# A nanobody against serine hydroxymethyltransferase, mutation by mutation

Our target is a serine hydroxymethyltransferase sequence from Salinisphaera hydrothermalis: MPTMSQASSTQHAAAAARLVRTPPEQADRIDLRGPRRLPASTGACPIALAHAMRRLLNGRALDTLSIEDADHRFILMTPHQAADVRRTVARFADIGLDLRGDLSSRGLIIDATLIARRGFDATAARQLASVIADMLEMAGDDAIAVRARRQVRALCERFRQMQGVWVRDGS

Our starting binder is this nanobody: QVQLVESGGGLVQVGGSLRLSCVVSGSLEDKNLMGWYRQAPGKRREMVADILSSGSTNYAGSVKGRFTISRDNAKKTSYLQMNNVKPEDTGVYYCRLFQRKDYWGQGTQVTVSS

A model of the two together, with the target as the first chain:
Amino acid sequence: MPTMSQASSTQHAAAAARLVRTPPEQADRIDLRGPRRLPASTGACPIALAHAMRRLLNGRALDTLSIEDADHRFILMTPHQAADVRRTVARFADIGLDLRGDLSSRGLIIDATLIARRGFDATAARQLASVIADMLEMAGDDAIAVRARRQVRALCERFRQMQGVWVRDGS
Amino acid sequence: QVQLVESGGGLVQVGGSLRLSCVVSGSLEDKNLMGWYRQAPGKRREMVADILSSGSTNYAGSVKGRFTISRDNAKKTSYLQMNNVKPEDTGVYYCRLFQRKDYWGQGTQVTVSS
Repeated sequence: MPTMSQASSTQHAAAAARLVRTPPEQADRIDLRGPRRLPASTGACPIALAHAMRRLLNGRALDTLSIEDADHRFILMTPHQAADVRRTVARFADIGLDLRGDLSSRGLIIDATLIARRGFDATAARQLASVIADMLEMAGDDAIAVRARRQVRALCERFRQMQGVWVRDGS
Repeated sequence: QVQLVESGGGLVQVGGSLRLSCVVSGSLEDKNLMGWYRQAPGKRREMVADILSSGSTNYAGSVKGRFTISRDNAKKTSYLQMNNVKPEDTGVYYCRLFQRKDYWGQGTQVTVSS
């Protein structure tokens, strides 16, 4: 049961579809940790978004590693200036990006499932990957972090309405 | 199908040097992480050093400046050069490869004696 953008004229009159507004505390955040409970199958869209992000990151000379049986996620290796994975995760949280570190690989796990569900297209995923690259390349630069937070908010506003289909029983 | 074979372990005197090698048998992907971990008696296995296929390195604080990790991609080999070894460097050293999943060697003993 999805509800699409305001401009869509192709939405069906599926009567029981429920659109739930993003809670205010989540409106300006992007979750790259993935769902708490794994879905029965992974759709093609999260995989395509993960690939788009990886291409951009690799083009910025950032290393990414594949994960077995999980093409919708990957490990983004931290460069020398951002090698403290815990501090780096905290810096991303400060700009509104929620992700997990993987200390055994000294990297960041990025899962595209939730941005796919939020309605990101490949262009938006590349924009998000560019923000991530800026944060890693310019670690400790406060001006970069301020700009990155603004960019995250803009992405959140652009894709706000698509997040509302998650909870069936709550409205 | 992927196997890791360590060599070069043994007895070394305090202040001495030792070089460990790890050869990957089987397929090595373009993007991977190779590393060395160690486990002393009664302690948990800990990271010593790792190196990305790009050449980027990382070291545990306790070995920085004394140990050097390197790799030869053509030979599918990683090396751990251990210099100025200390008694606390004694333990079993394990080669690690991450490419889509983890692979580990069986370990090689390094014993630092006075």

The site is mostly loop. The target's Asp63 faces the binder's CDR1 and CDR2 loops, and its Glu68 faces CDR3. Its Leu65, Ile75 and Met77 offer a nonpolar surface, while its Arg106 forms a salt bridge with binder Asp50.

We number each chain sequentially, without an antibody scheme. Each round mutates the best design so far, which we call the parent. Every structure and every change in binding is computed, and none is confirmed by measurement.

## CDR1 and CDR3 along the acidic loop

In round 1, Asn32→Ser in the binder's CDR1 has an essentially neutral influence on predicted binding. Either side chain only grazes target Leu65, so there seems to be little to gain or lose. We keep the parent.

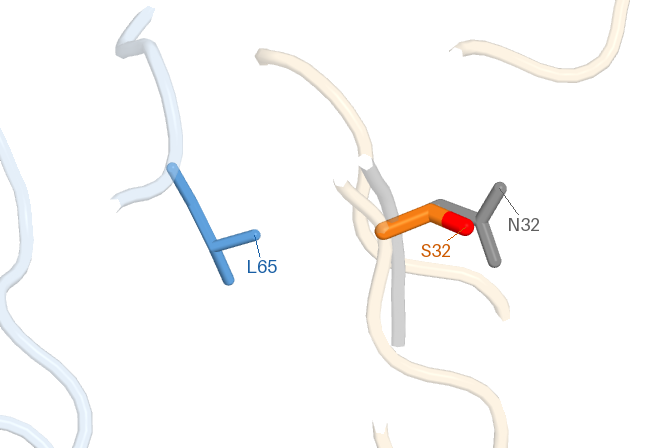
Asn32→Ser beside target Leu65, with the old side chain in gray, the new one in orange and the target in blue. Only one of the repeated predictions is pictured each time, with dashes for its possible hydrogen bonds; the text goes by what most predictions agree on, which may be fewer bonds.

For round 2, take Lys101→Gly: this binder is predicted to hold the target far more loosely. The lysine lies against target Glu68 and pairs with its negative charge. Glycine has no side chain to do either job, which probably explains the loss, and so Lys101 stays.

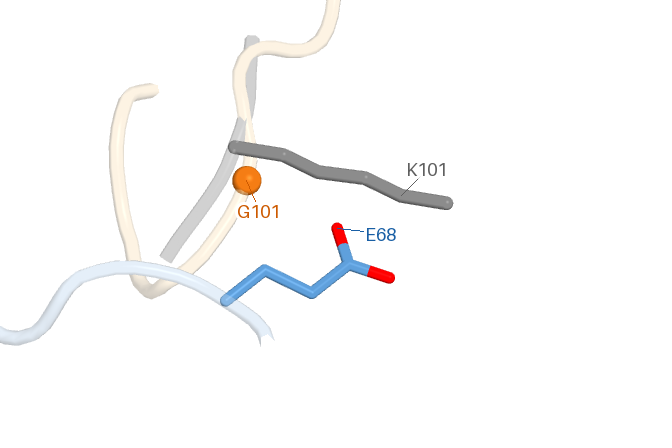
Lys101→Gly beside target Glu68.

In round 3, the model suggests that Lys31→Tyr leaves affinity higher than before. We give up a salt bridge to target Asp63, but the ring rests against both Asp63 and the target's Asn58, and binder Ser54 gains a backbone hydrogen bond to Asp63. A broad surface may suit this spot better than a charge. The Tyr31 design becomes the parent.

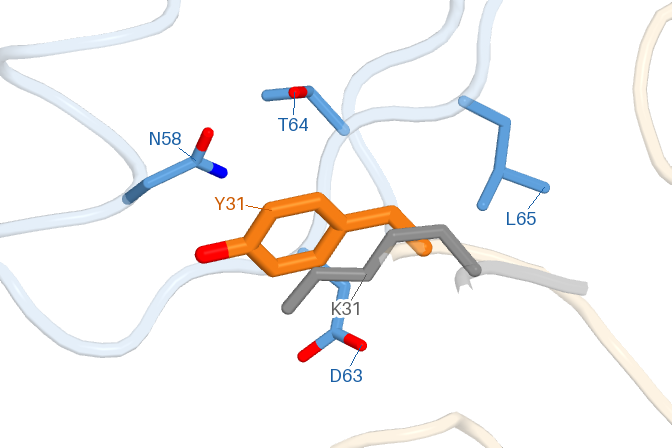
Lys31→Tyr among target Asn58, Asp63, Thr64 and Leu65.

## The charged contacts

Round 4 combines Asp50→Val, Arg100→Lys and Lys101→Leu, which strongly disfavor predicted binding. In the parent, these positions form salt bridges with target Arg106, Asp71 and Glu68, respectively. Two of those charges disappear, a plausible cost, but the variant cannot be placed reliably and we cannot blame any one mutation. We set it aside.

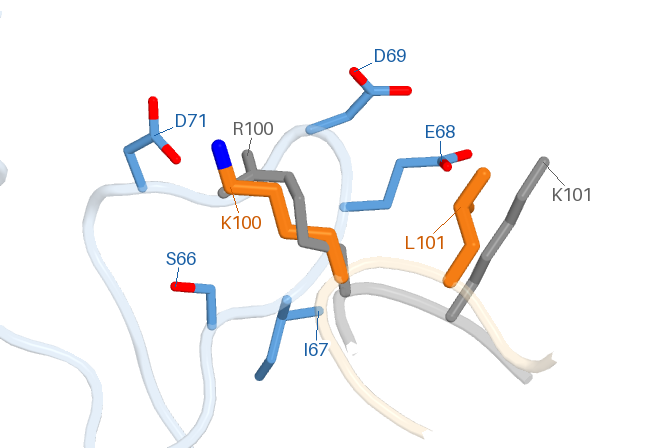
Arg100→Lys and Lys101→Leu, laid onto the parent's pose, near target Ser66, Glu68 and Asp71.

As for Lys101→Arg in round 5, the binder is expected to bind much like the parent, which we retain. Arginine keeps both the packing and the salt bridge with target Glu68. Set beside the glycine result, this suggests that the position needs a long, positive side chain, and either one will serve.

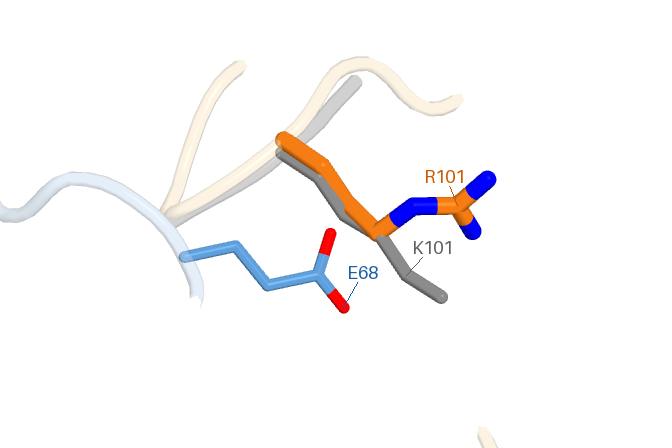
Lys101→Arg next to target Glu68.

In round 6, the model puts affinity far lower with Tyr59→Gln and Arg96→Ile. In the parent, Tyr59 only brushes target Gln81, and Arg96 target Ser104. Such light contacts don't explain the drop, and the variant gives us no trustworthy pose to inspect. Neither mutation is kept.

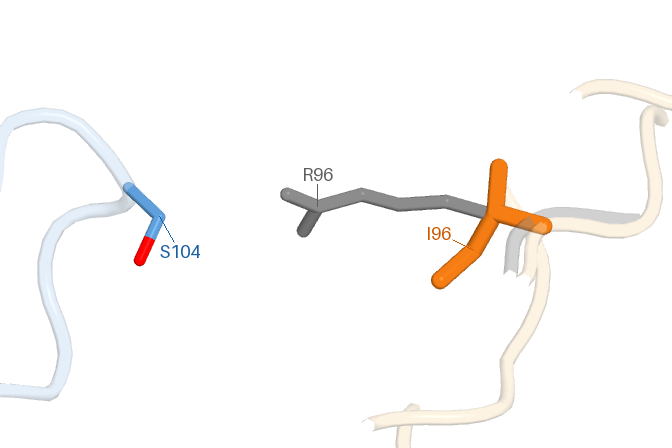
Arg96→Ile, laid onto the parent's pose, by target Ser104.

Round 7 brings Asn32→Lys, Ser53→Arg and Arg100→Phe, and together they weigh heavily against predicted binding. The parent's Asn32 and Ser53 skim target Leu65 and Asp63, while Arg100 bonds backbone to backbone with target Ser66 and Glu68 and pairs with Asp71. Phenylalanine cannot supply that charge, though with three mutations and an uncertain pose, the cause stays open. The parent stands.

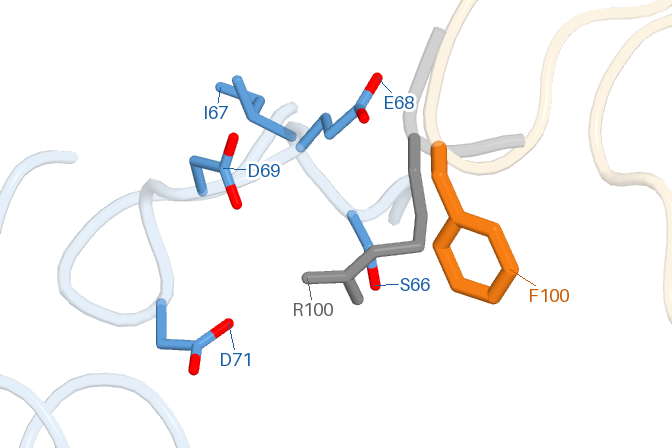
Arg100→Phe near target Ser66, Glu68 and Asp71.

## CDR1 and CDR2 around the target's Asp63 and Met77

With Leu52→Met and Ser54→Asn in round 8, the binder is predicted to bind more loosely. Met52 keeps leucine's contact with target Met77 but loses Asp63. Asn54 retains the backbone hydrogen bond to Asp63, drops serine's other bond to it, and reaches the backbone of target Ala61. Binder Leu33 also gains contact with target Met77 and Ser105, apparently without making up the difference. We carry neither mutation forward.

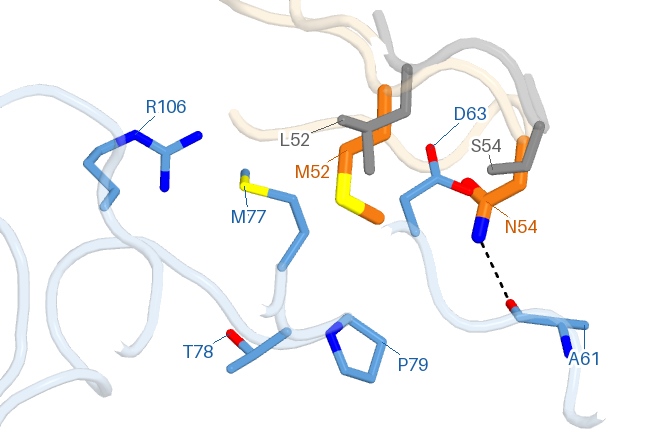
Leu52→Met and Ser54→Asn among target Ala61, Asp63, Met77 and Arg106.

In round 9, the model suggests that Leu52→Phe leaves affinity much lower. Like methionine, the ring touches target Met77 but gives up Asp63. We might infer that this space suits a compact, branched side chain better than a long or bulky one. The parent is unchanged.

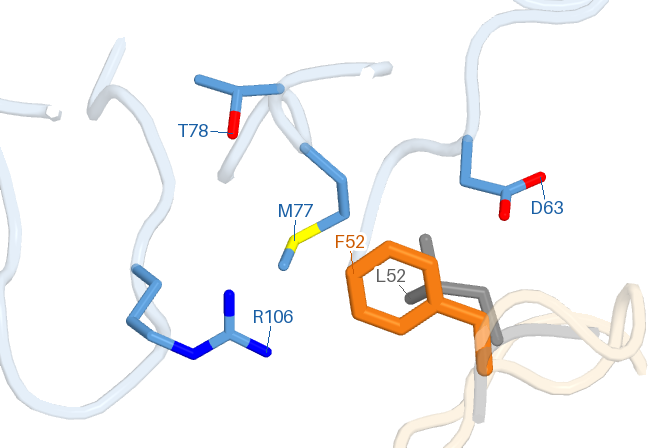
Leu52→Phe among target Asp63, Met77, Thr78 and Arg106.

Round 10 pairs Tyr31→Lys with Ser54→Asn, and the pair disfavors binding in the prediction. Lysine recovers its salt bridge with target Asp63 but leaves the target's Asn58. Asn54 leans on Asp63 without serine's hydrogen bonds. Elsewhere, binder Leu52 loses Asp63, while Ser56 gains a backbone bond to target Arg106. The result agrees with round 3, though either mutation could contribute, and we discard both.

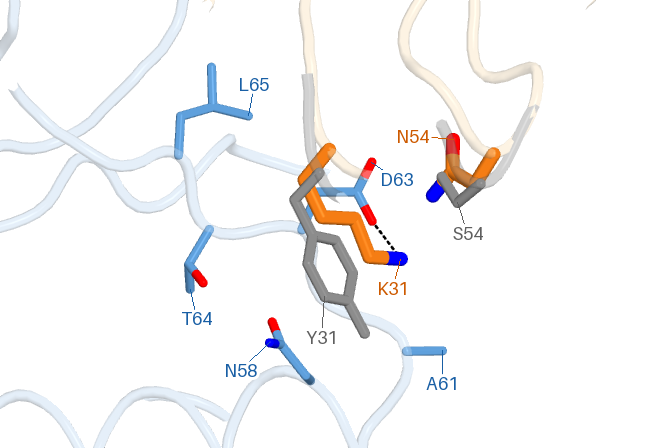
Tyr31→Lys and Ser54→Asn near target Asn58, Ala61 and Asp63.

For round 11, consider Leu33→Ile: the modelled binding is looser. Leucine only grazes target Leu65, whereas isoleucine presses against Leu65, Met77 and Ser105. The contacts don't explain this result, and they remind us that touching more of the target need not help. Leu33 stays.

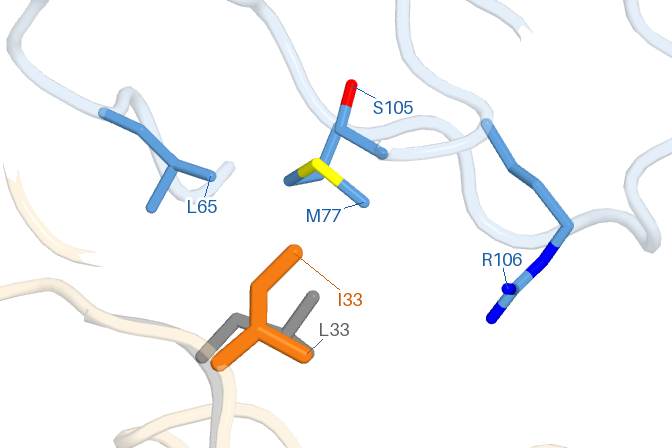
Leu33→Ile among target Leu65, Met77, Ser105 and Arg106.

In round 12, Glu29→Thr, Tyr31→Ile and Ser54→Gly leave computed affinity far below the parent's. Glu29 hardly meets target Ser66, but Tyr31 covers target Asn58 and Asp63, and Ser54 hydrogen-bonds to Asp63. Removing both ring and hydroxyl may undo that patch, although we have no dependable pose to check. We keep the parent.

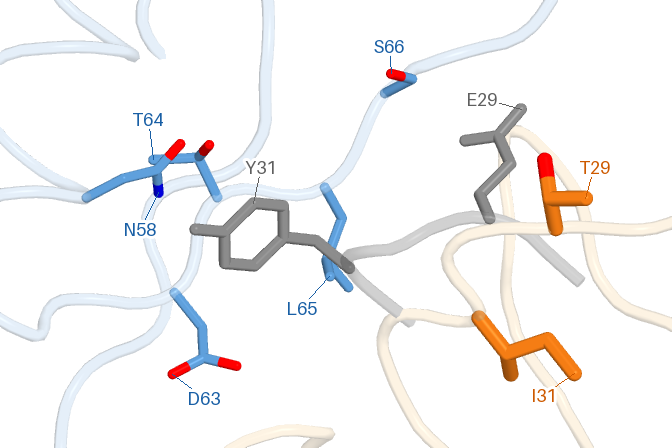
Tyr31→Ile and Glu29→Thr, laid onto the parent's pose, near target Asn58, Asp63 and Ser66.

Round 13 introduces Tyr31→Ala, Leu33→Ile and Ser54→His, a set that disfavors predicted binding. Alanine touches target Asp63 but no longer reaches the target's Asn58, and Ile33 repeats its contacts from round 11. His54 hydrogen-bonds to Asp63 without serine's backbone bond, and binder Leu52 loses Asp63. A thinner grip around that aspartate may be responsible. None of these is retained.

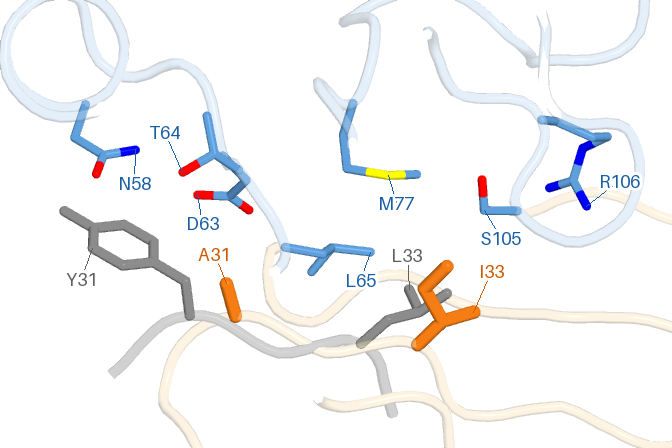
Tyr31→Ala and Leu33→Ile among target Asn58, Asp63, Leu65, Met77 and Ser105.

With Asn32→Ser and Leu52→Val in round 14, the binder is predicted to bind more tightly. Position 32 still just brushes target Leu65, and valine keeps both Asp63 and Met77. Binder Leu33 now meets Met77 and Ser56 gains a backbone bond to target Arg106, though Lys101 loses its packing against target Glu68.

Since Ser32 alone is about neutral in round 1, we may suspect that the smaller valine lets its neighbours settle closer, but valine is not tested alone. Both mutations enter the parent.

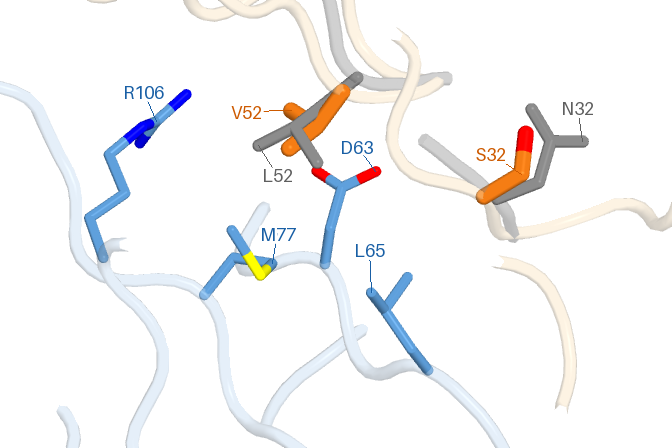
Leu52→Val and Asn32→Ser among target Asp63, Leu65, Met77 and Arg106.

## CDR2 and the target's Arg106

In round 15, the model suggests that Ser56→Thr, Thr57→Leu and Arg100→Tyr leave affinity far lower. Thr56 loses the backbone hydrogen bond to target Arg106, and position 57 remains at the fringe. Tyr100 still lies against target Ser66 and Glu68, but lacks arginine's backbone bond to Ser66 and salt bridge to Asp71. Any of these losses could matter, and we stay with the parent.

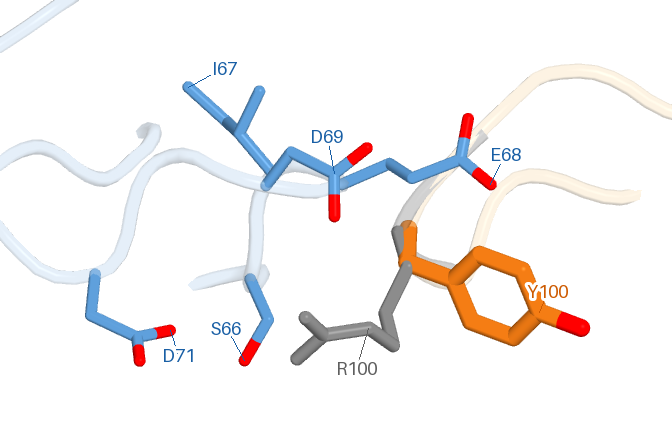
Arg100→Tyr near target Ser66, Glu68 and Asp71.

Round 16 makes Ser53→Thr, Ser54→Gln and Asn58→Asp in the binder's CDR2, and together they favor predicted binding. Positions 53 and 54 keep their backbone hydrogen bonds to target Asp63. Gln54 gives up serine's other bond to Asp63, but rests against target Ala61 and Asp63 and bonds to the backbone of the target's Asn58.

The binder's own Asp58 keeps contact with target Arg106 and adds Gln81. Glutamine's reach may help, as may a negative charge near that arginine, but we cannot separate their effects. All three mutations are carried forward.

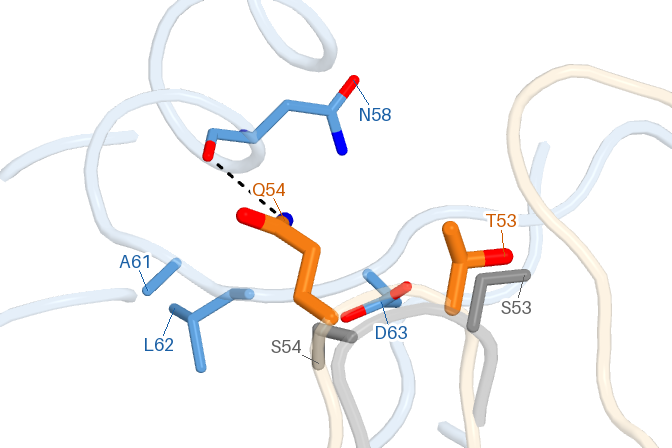
Ser54→Gln and Ser53→Thr beside target Asn58, Ala61, Leu62 and Asp63.

## The whole interface

Round 16 gives us the best design overall: QVQLVESGGGLVQVGGSLRLSCVVSGSLEDYSLMGWYRQAPGKRREMVADIVTQGSTDYAGSVKGRFTISRDNAKKTSYLQMNNVKPEDTGVYYCRLFQRKDYWGQGTQVTVSS

It carries Lys31→Tyr, Asn32→Ser, Leu52→Val, Ser53→Thr, Ser54→Gln and Asn58→Asp. Its interface is modelled with confidence, and it is predicted to bind far better than the starting nanobody.

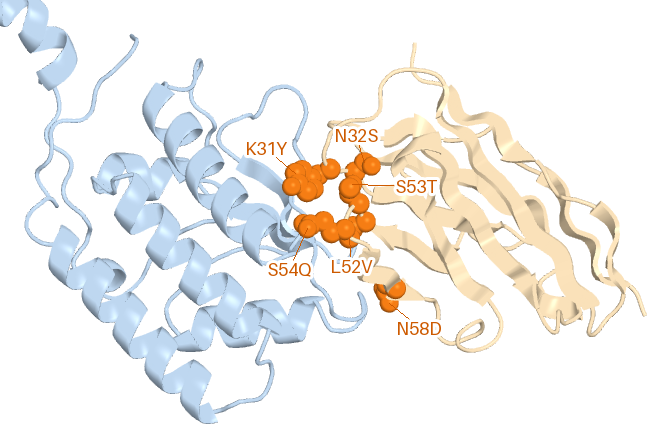
The final complex, with the target in pale blue, the binder in pale orange and the side chains that differ from the start as orange spheres.

So what does this target want? In CDR3, the predictions favor positive charge: lysine or arginine at 101 for target Glu68, and probably arginine at 100 for target Asp71, although we only change that position alongside others. Around target Asp63 and Met77, they favor tyrosine at 31, leucine at 33 and a compact nonpolar residue at 52. Thr53, Gln54 and Asp58 are favored as a set.

The best model also retains Asp50 and Ser56 against target Arg106, Arg96 against target Ser104, and the untested Phe98 on target Leu65 and Ile75.

The predictions argue against stripping the side chain from 101, putting a bulky ring at 52, or using isoleucine at 33. Above all, they favor designs that extend the contact around the target's Asp63 while keeping the backbone hydrogen bonds and the CDR3 salt bridges in place.